# Designing a minibinder against an ACT domain-containing protein

The target is an ACT domain-containing protein from Planctomycetota.

Target sequence: MPIVKQLTILLENSPGSLSNVCSALASKDINILAMSVLDTIDSGLIRMVVDDHEHAVSILKEAGLNVIETDVLSLEMTHKPGTLAEITKQLSKARINIEYAYVSVPPGDGQSIGIFWVSNLKKASEMLEG

Starting binder sequence: HRRLTLKEAKERTREWVIEEYGKDNPDLRIIVEPVSQDWDRNEYVFGVFVHTKKGVEVIDLRVKADRSVEVL

All structures and binding outcomes here are computational predictions, and none has been measured.

## V35→A

Problem: Does V35→A in the binder improve complementarity with the target?

Solution: Yes, predicted binding improves. Position 35, on the binder's first strand, makes a backbone-to-backbone hydrogen bond with target D71 as either valine or alanine, so the contacts do not explain the gain. This variant becomes the parent sequence, on which further replacements are made and judged.

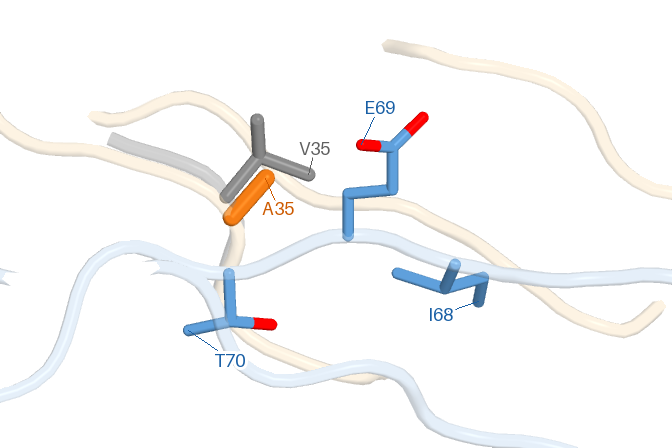
V35→A near target I68, E69 and T70, with the old side chain gray, the new one orange and target residues blue. Each close-up shows one of several predicted models, with close polar atoms joined by dashes; the text counts only contacts that most of the models share.

## V56→E

Problem: Is V56→E expected to increase affinity for the target?

Solution: No; little change is expected. On the binder's third strand, V56 hydrogen-bonds through its backbone to target N66. Glutamate also hydrogen-bonds to N66 and rests against it, without evident benefit. The parent sequence keeps V56.

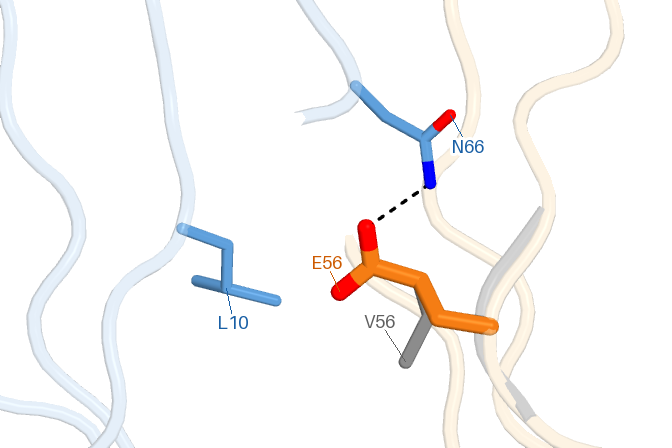
V56→E beside target L10 and N66.

## E33→A/F49→I

Problem: Is the E33→A/F49→I variant likely to gain or lose affinity?

Solution: It is predicted to lose a great deal. On the binder's first strand, alanine gives up E33's salt bridge to target R47 and hydrogen bond to target T8. On the second strand, F49 covers target T8, I9, L10, L45, N66 and I68, whereas isoleucine reaches only L10, N66 and I68. Either replacement could be responsible, and neither is kept.

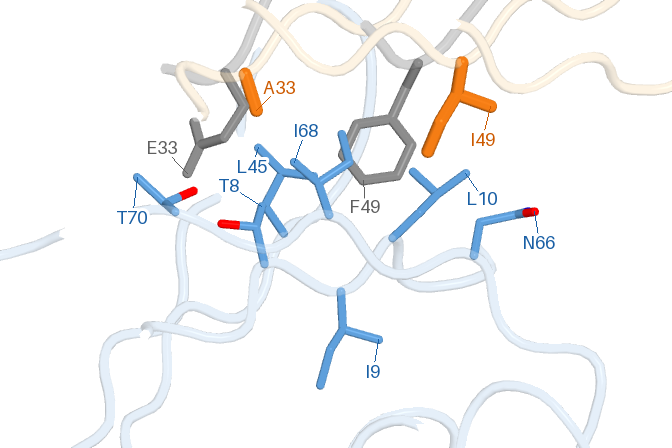
E33→A/F49→I with target residues including T8, L10, L45 and I68.

## F49→V

Problem: Does F49→V improve the fit at the interface?

Solution: No, modelled binding worsens. Of the target patch beneath the ring, valine touches only L10, and binder V56 loses its hydrogen bond to target N66. A small branched side chain apparently cannot span this largely nonpolar surface. F49 stays.

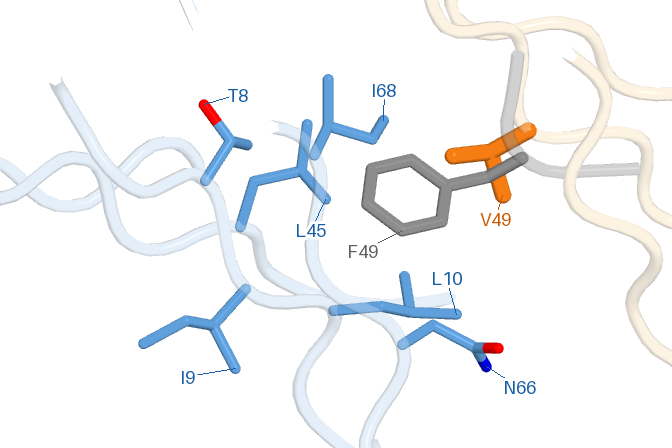
F49→V against target T8, I9, L10, L45, N66 and I68.

## R29→V/F49→I

Problem: Should R29→V/F49→I be expected to raise affinity?

Solution: No; a large decrease is expected. Valine at position 29, on the binder's first strand, cannot keep arginine's salt bridge to target D42. Binder I49 retains only target L10 and I68 from the ring's patch. Lost charge pairing and lost packing may both contribute, and the parent sequence stands.

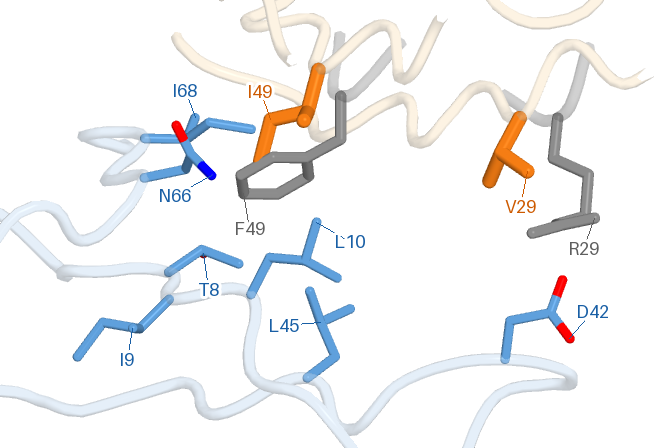
R29→V/F49→I with target residues including L10, D42, L45 and I68.

## V56→I

Problem: Is the V56→I variant likely to gain or lose affinity?

Solution: Likely neither; predicted affinity holds. The hydrogen bond to target N66 comes from the binder's backbone, which isoleucine supplies equally well, and the extra carbon finds no new partner. V56 remains.

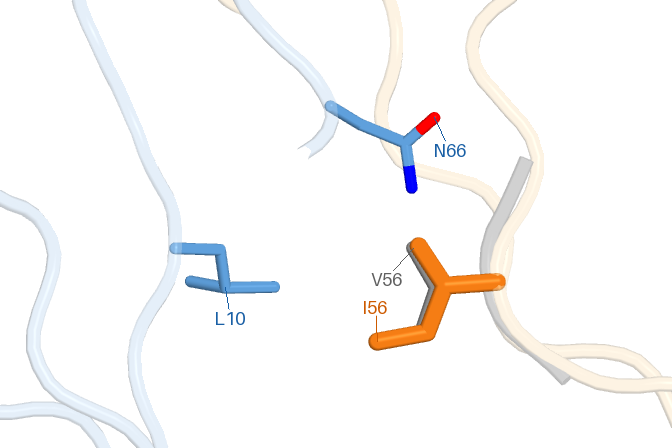
V56→I next to target L10 and N66.

## K10→R/H51→M

Problem: Does K10→R/H51→M improve complementarity with the target?

Solution: Yes, computed binding improves. On the binder's second strand, H51 only grazes target L10 and S43, while flexible, nonpolar methionine settles against L10. Binder R29 also gains a hydrogen bond to the backbone of target D42. Position 10, in the binder's first helix, makes no lasting target contact before or after. Methionine therefore seems the likelier cause, though this variant does not isolate it. Both replacements enter the parent sequence.

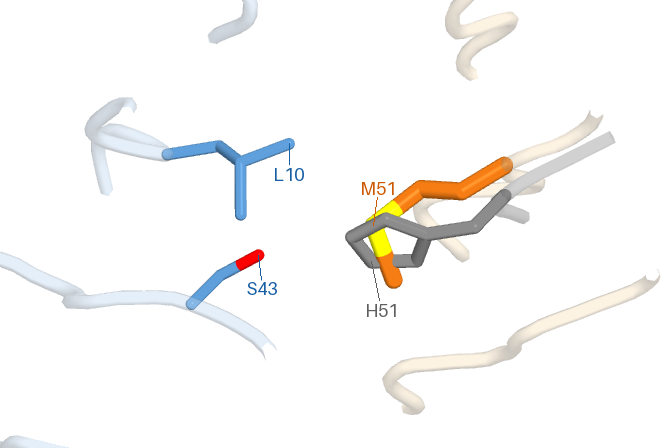
H51→M beside target L10 and S43.

## L6→F/Q37→S

Problem: Is L6→F/Q37→S expected to increase affinity?

Solution: No; it is expected to stay about the same. In the binder's first helix, phenylalanine lies against target E99 and W117, as leucine does. On the first strand, the shorter serine loses Q37's hydrogen bonds to the target backbone at V118 and L121. New contacts, including a salt bridge from binder K7 to target E99, may compensate. Neither replacement is kept.

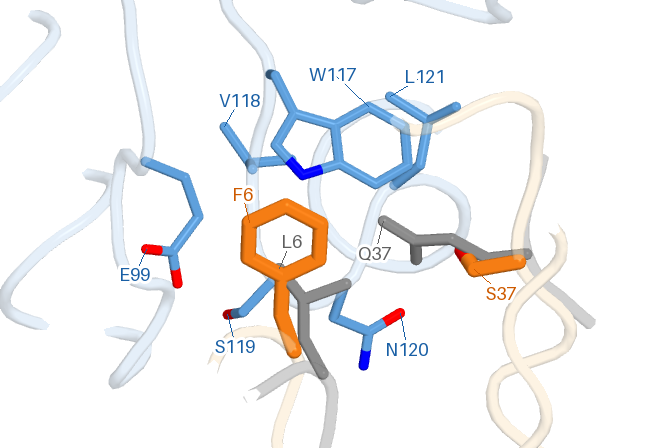
L6→F/Q37→S with target residues including E99, W117, V118 and L121.

## W39→T

Problem: Is affinity likely to rise or fall with W39→T?

Solution: Neither, by prediction. W39, in a binder loop, leans on target N120, while threonine only brushes target N120 and K122. This suggests that the large ring contributes little, but the parent sequence retains it.

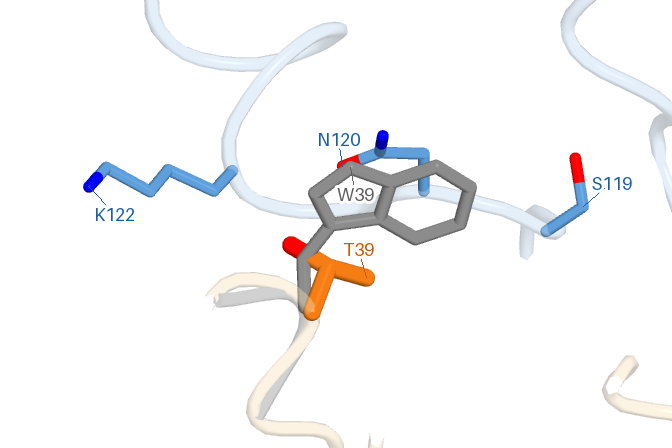
W39→T near target S119, N120 and K122.

## P34→S

Problem: Does P34→S make the interface more complementary?

Solution: No, predicted binding is essentially unchanged. On the binder's first strand, serine preserves proline's backbone hydrogen bond to target T70 and its contact with target W117. It adds a hydrogen bond to W117, perhaps offset by binder V58 losing touch with target I68. P34 stays.

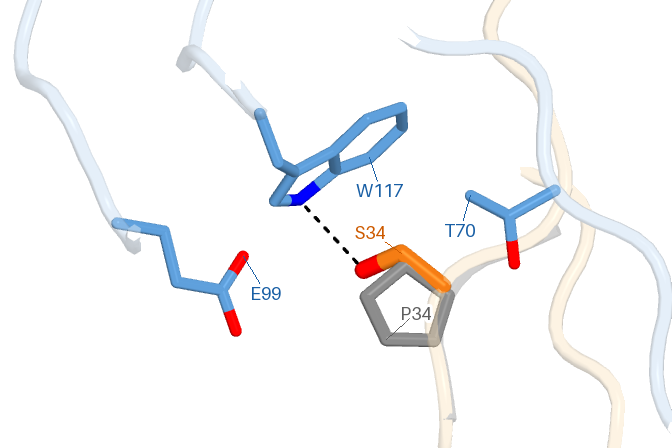
P34→S among target T70, E99 and W117.

## I30→V

Problem: Is I30→V expected to strengthen binding?

Solution: No; no real change is expected. Although position 30 lies on the binder's first strand, neither residue makes sustained contact with the target. Strand side chains alternate direction, so this one probably faces away. I30 is retained.

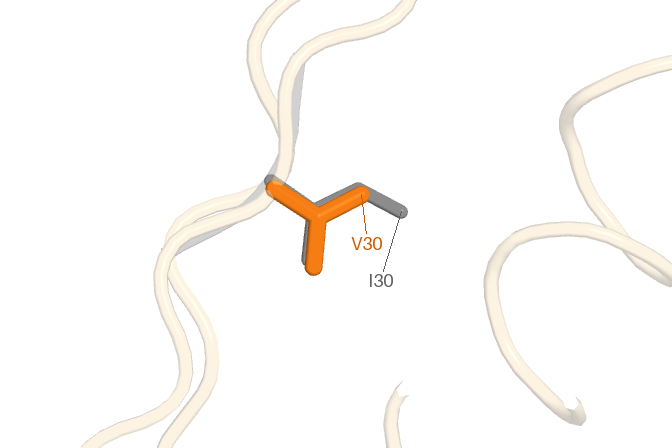
I30→V, with no target residue close enough to be drawn.

## W39→D/M51→H

Problem: Is the W39→D/M51→H variant likely to gain or lose affinity?

Solution: It is predicted to lose affinity. Aspartate in the binder's loop stays against target N120 and adds a hydrogen bond to it. Histidine, however, gives up most of methionine's contact with target L10, and binder R29 loses its bond to the backbone of target D42. Since position 39 tolerates threonine, M51→H is the more plausible cause, though a cost from aspartate cannot be excluded. Both are set aside.

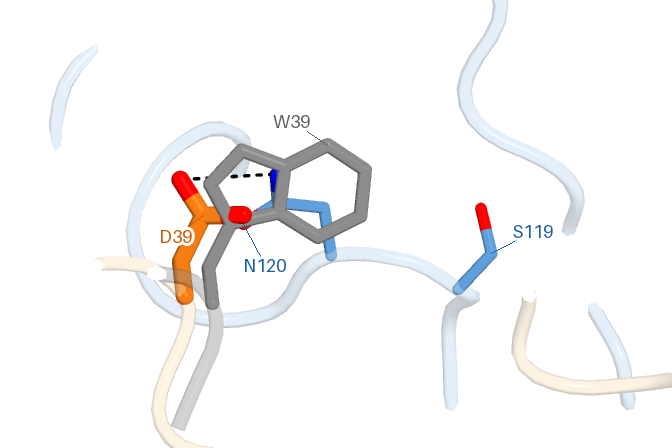
W39→D beside target S119 and N120.

## M51→Y

Problem: Does M51→Y improve the fit to the target?

Solution: No, modelled binding worsens. Tyrosine still meets target L10 and adds a hydrogen bond to target S43, but binder R29 again loses its bond to the backbone of target D42. A rigid ring may suit this spot less well than a flexible chain, which would also fit the histidine results. M51 stays.

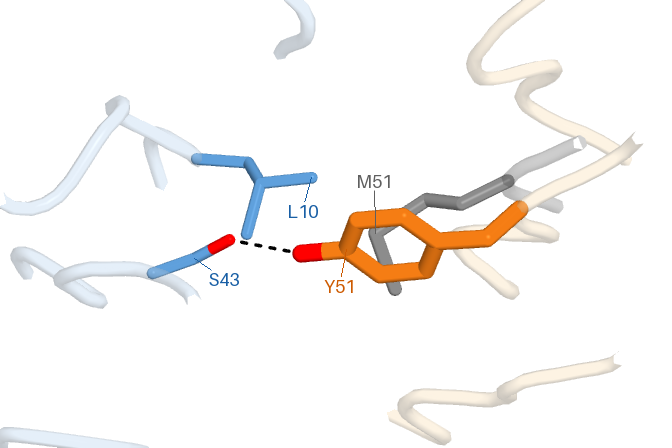
M51→Y against target L10 and S43.

## F49→L

Problem: Is F49→L expected to increase affinity?

Solution: No; a steep decrease is expected. Leucine keeps target L10, N66 and I68 but loses T8, L45 and V67, and binder V58 parts from target I68. Alongside the valine and isoleucine variants, this suggests that the site needs the ring's breadth as well as its hydrophobicity. The parent sequence keeps F49.

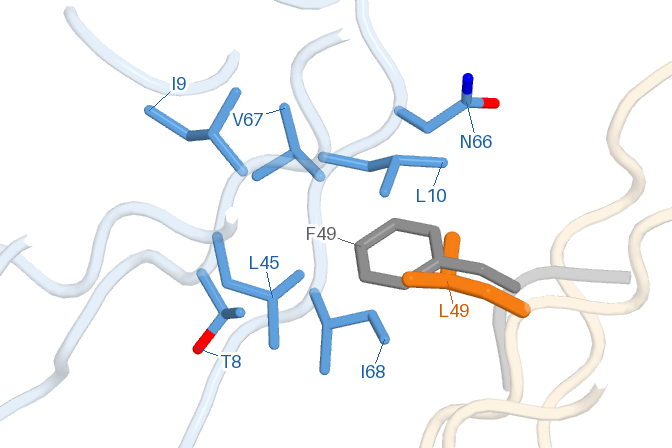
F49→L with target residues including T8, L10, L45, V67 and I68.

## L6→V

Problem: Is the L6→V variant likely to gain or lose affinity?

Solution: It is predicted to gain affinity. From the binder's first helix, both leucine and the smaller valine touch target E99 and W117, so the contacts leave the reason open. V6 is carried forward.

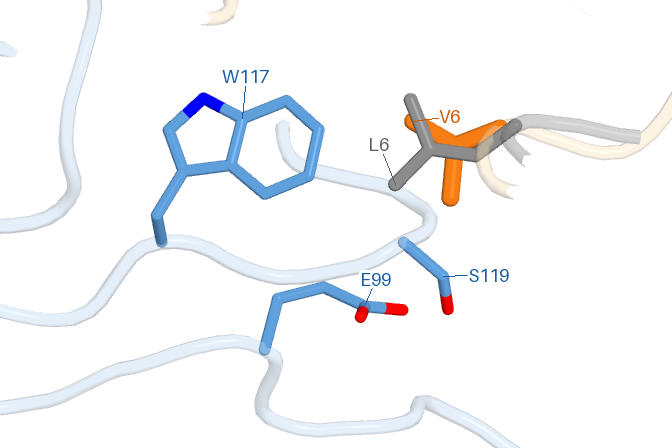
L6→V near target E99, W117 and S119.

## D60→Y

Problem: Does D60→Y improve complementarity at the interface?

Solution: Yes, predicted binding improves. D60, on the binder's third strand, has no consistent partner on the target. Tyrosine lies against target I68 and hydrogen-bonds to the backbone of target E69, so its nonpolar ring and polar tip probably extend the interface. Y60 joins the parent sequence.

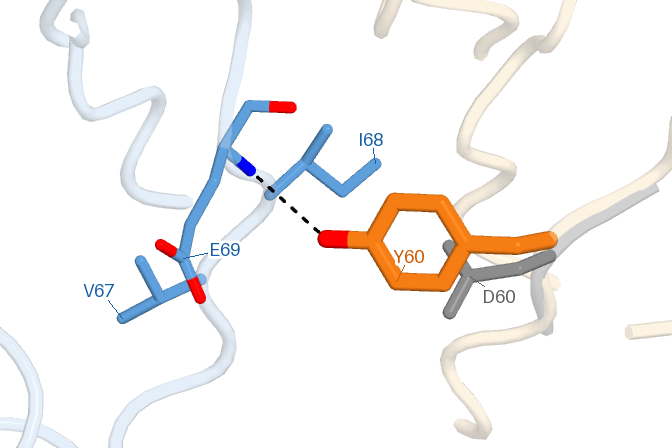
D60→Y beside target V67, I68 and E69.

## The resulting design

The best design carries L6→V/K10→R/V35→A/H51→M/D60→Y. It is predicted to bind far better than the starting sequence, and its interface is modelled with confidence.

Final binder sequence: HRRLTVKEARERTREWVIEEYGKDNPDLRIIVEPASQDWDRNEYVFGVFVMTKKGVEVIYLRVKADRSVEVL

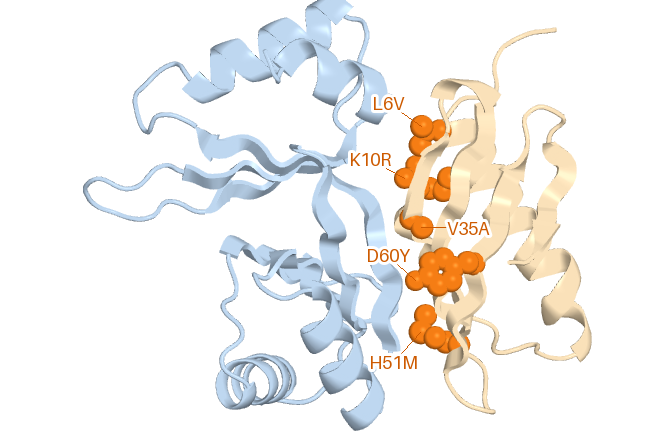
The final complex, with the target pale blue, the binder pale orange and side chains that differ from the start as orange spheres.

## What this target wants from a binder

The predictions most clearly favor phenylalanine at binder position 49, spread across target T8, L10, L45, N66, V67 and I68. Around it, they favor flexible, nonpolar methionine at 51 against target L10, and tyrosine at 60 reaching target I68 and E69. Smaller side chains are preferred at binder positions 6 (valine) and 35 (alanine), for unclear reasons.

In the final model, the binder's backbone at 34 and 35 hydrogen-bonds to target T70 and D71. Binder E33, R10 and D40 form salt bridges with target R47, E99 and K122 respectively, and binder R29 engages target D42, although none of these charges is tested alone. Binder positions 30, 34, 39 and 56 tolerate the single replacements tried.

The predictions argue against smaller aliphatic residues at binder position 49, and against tyrosine and probably histidine at 51. They also caution against choosing a replacement only for an added hydrogen bond, which brings no net gain with serine at 34 or tyrosine at 51.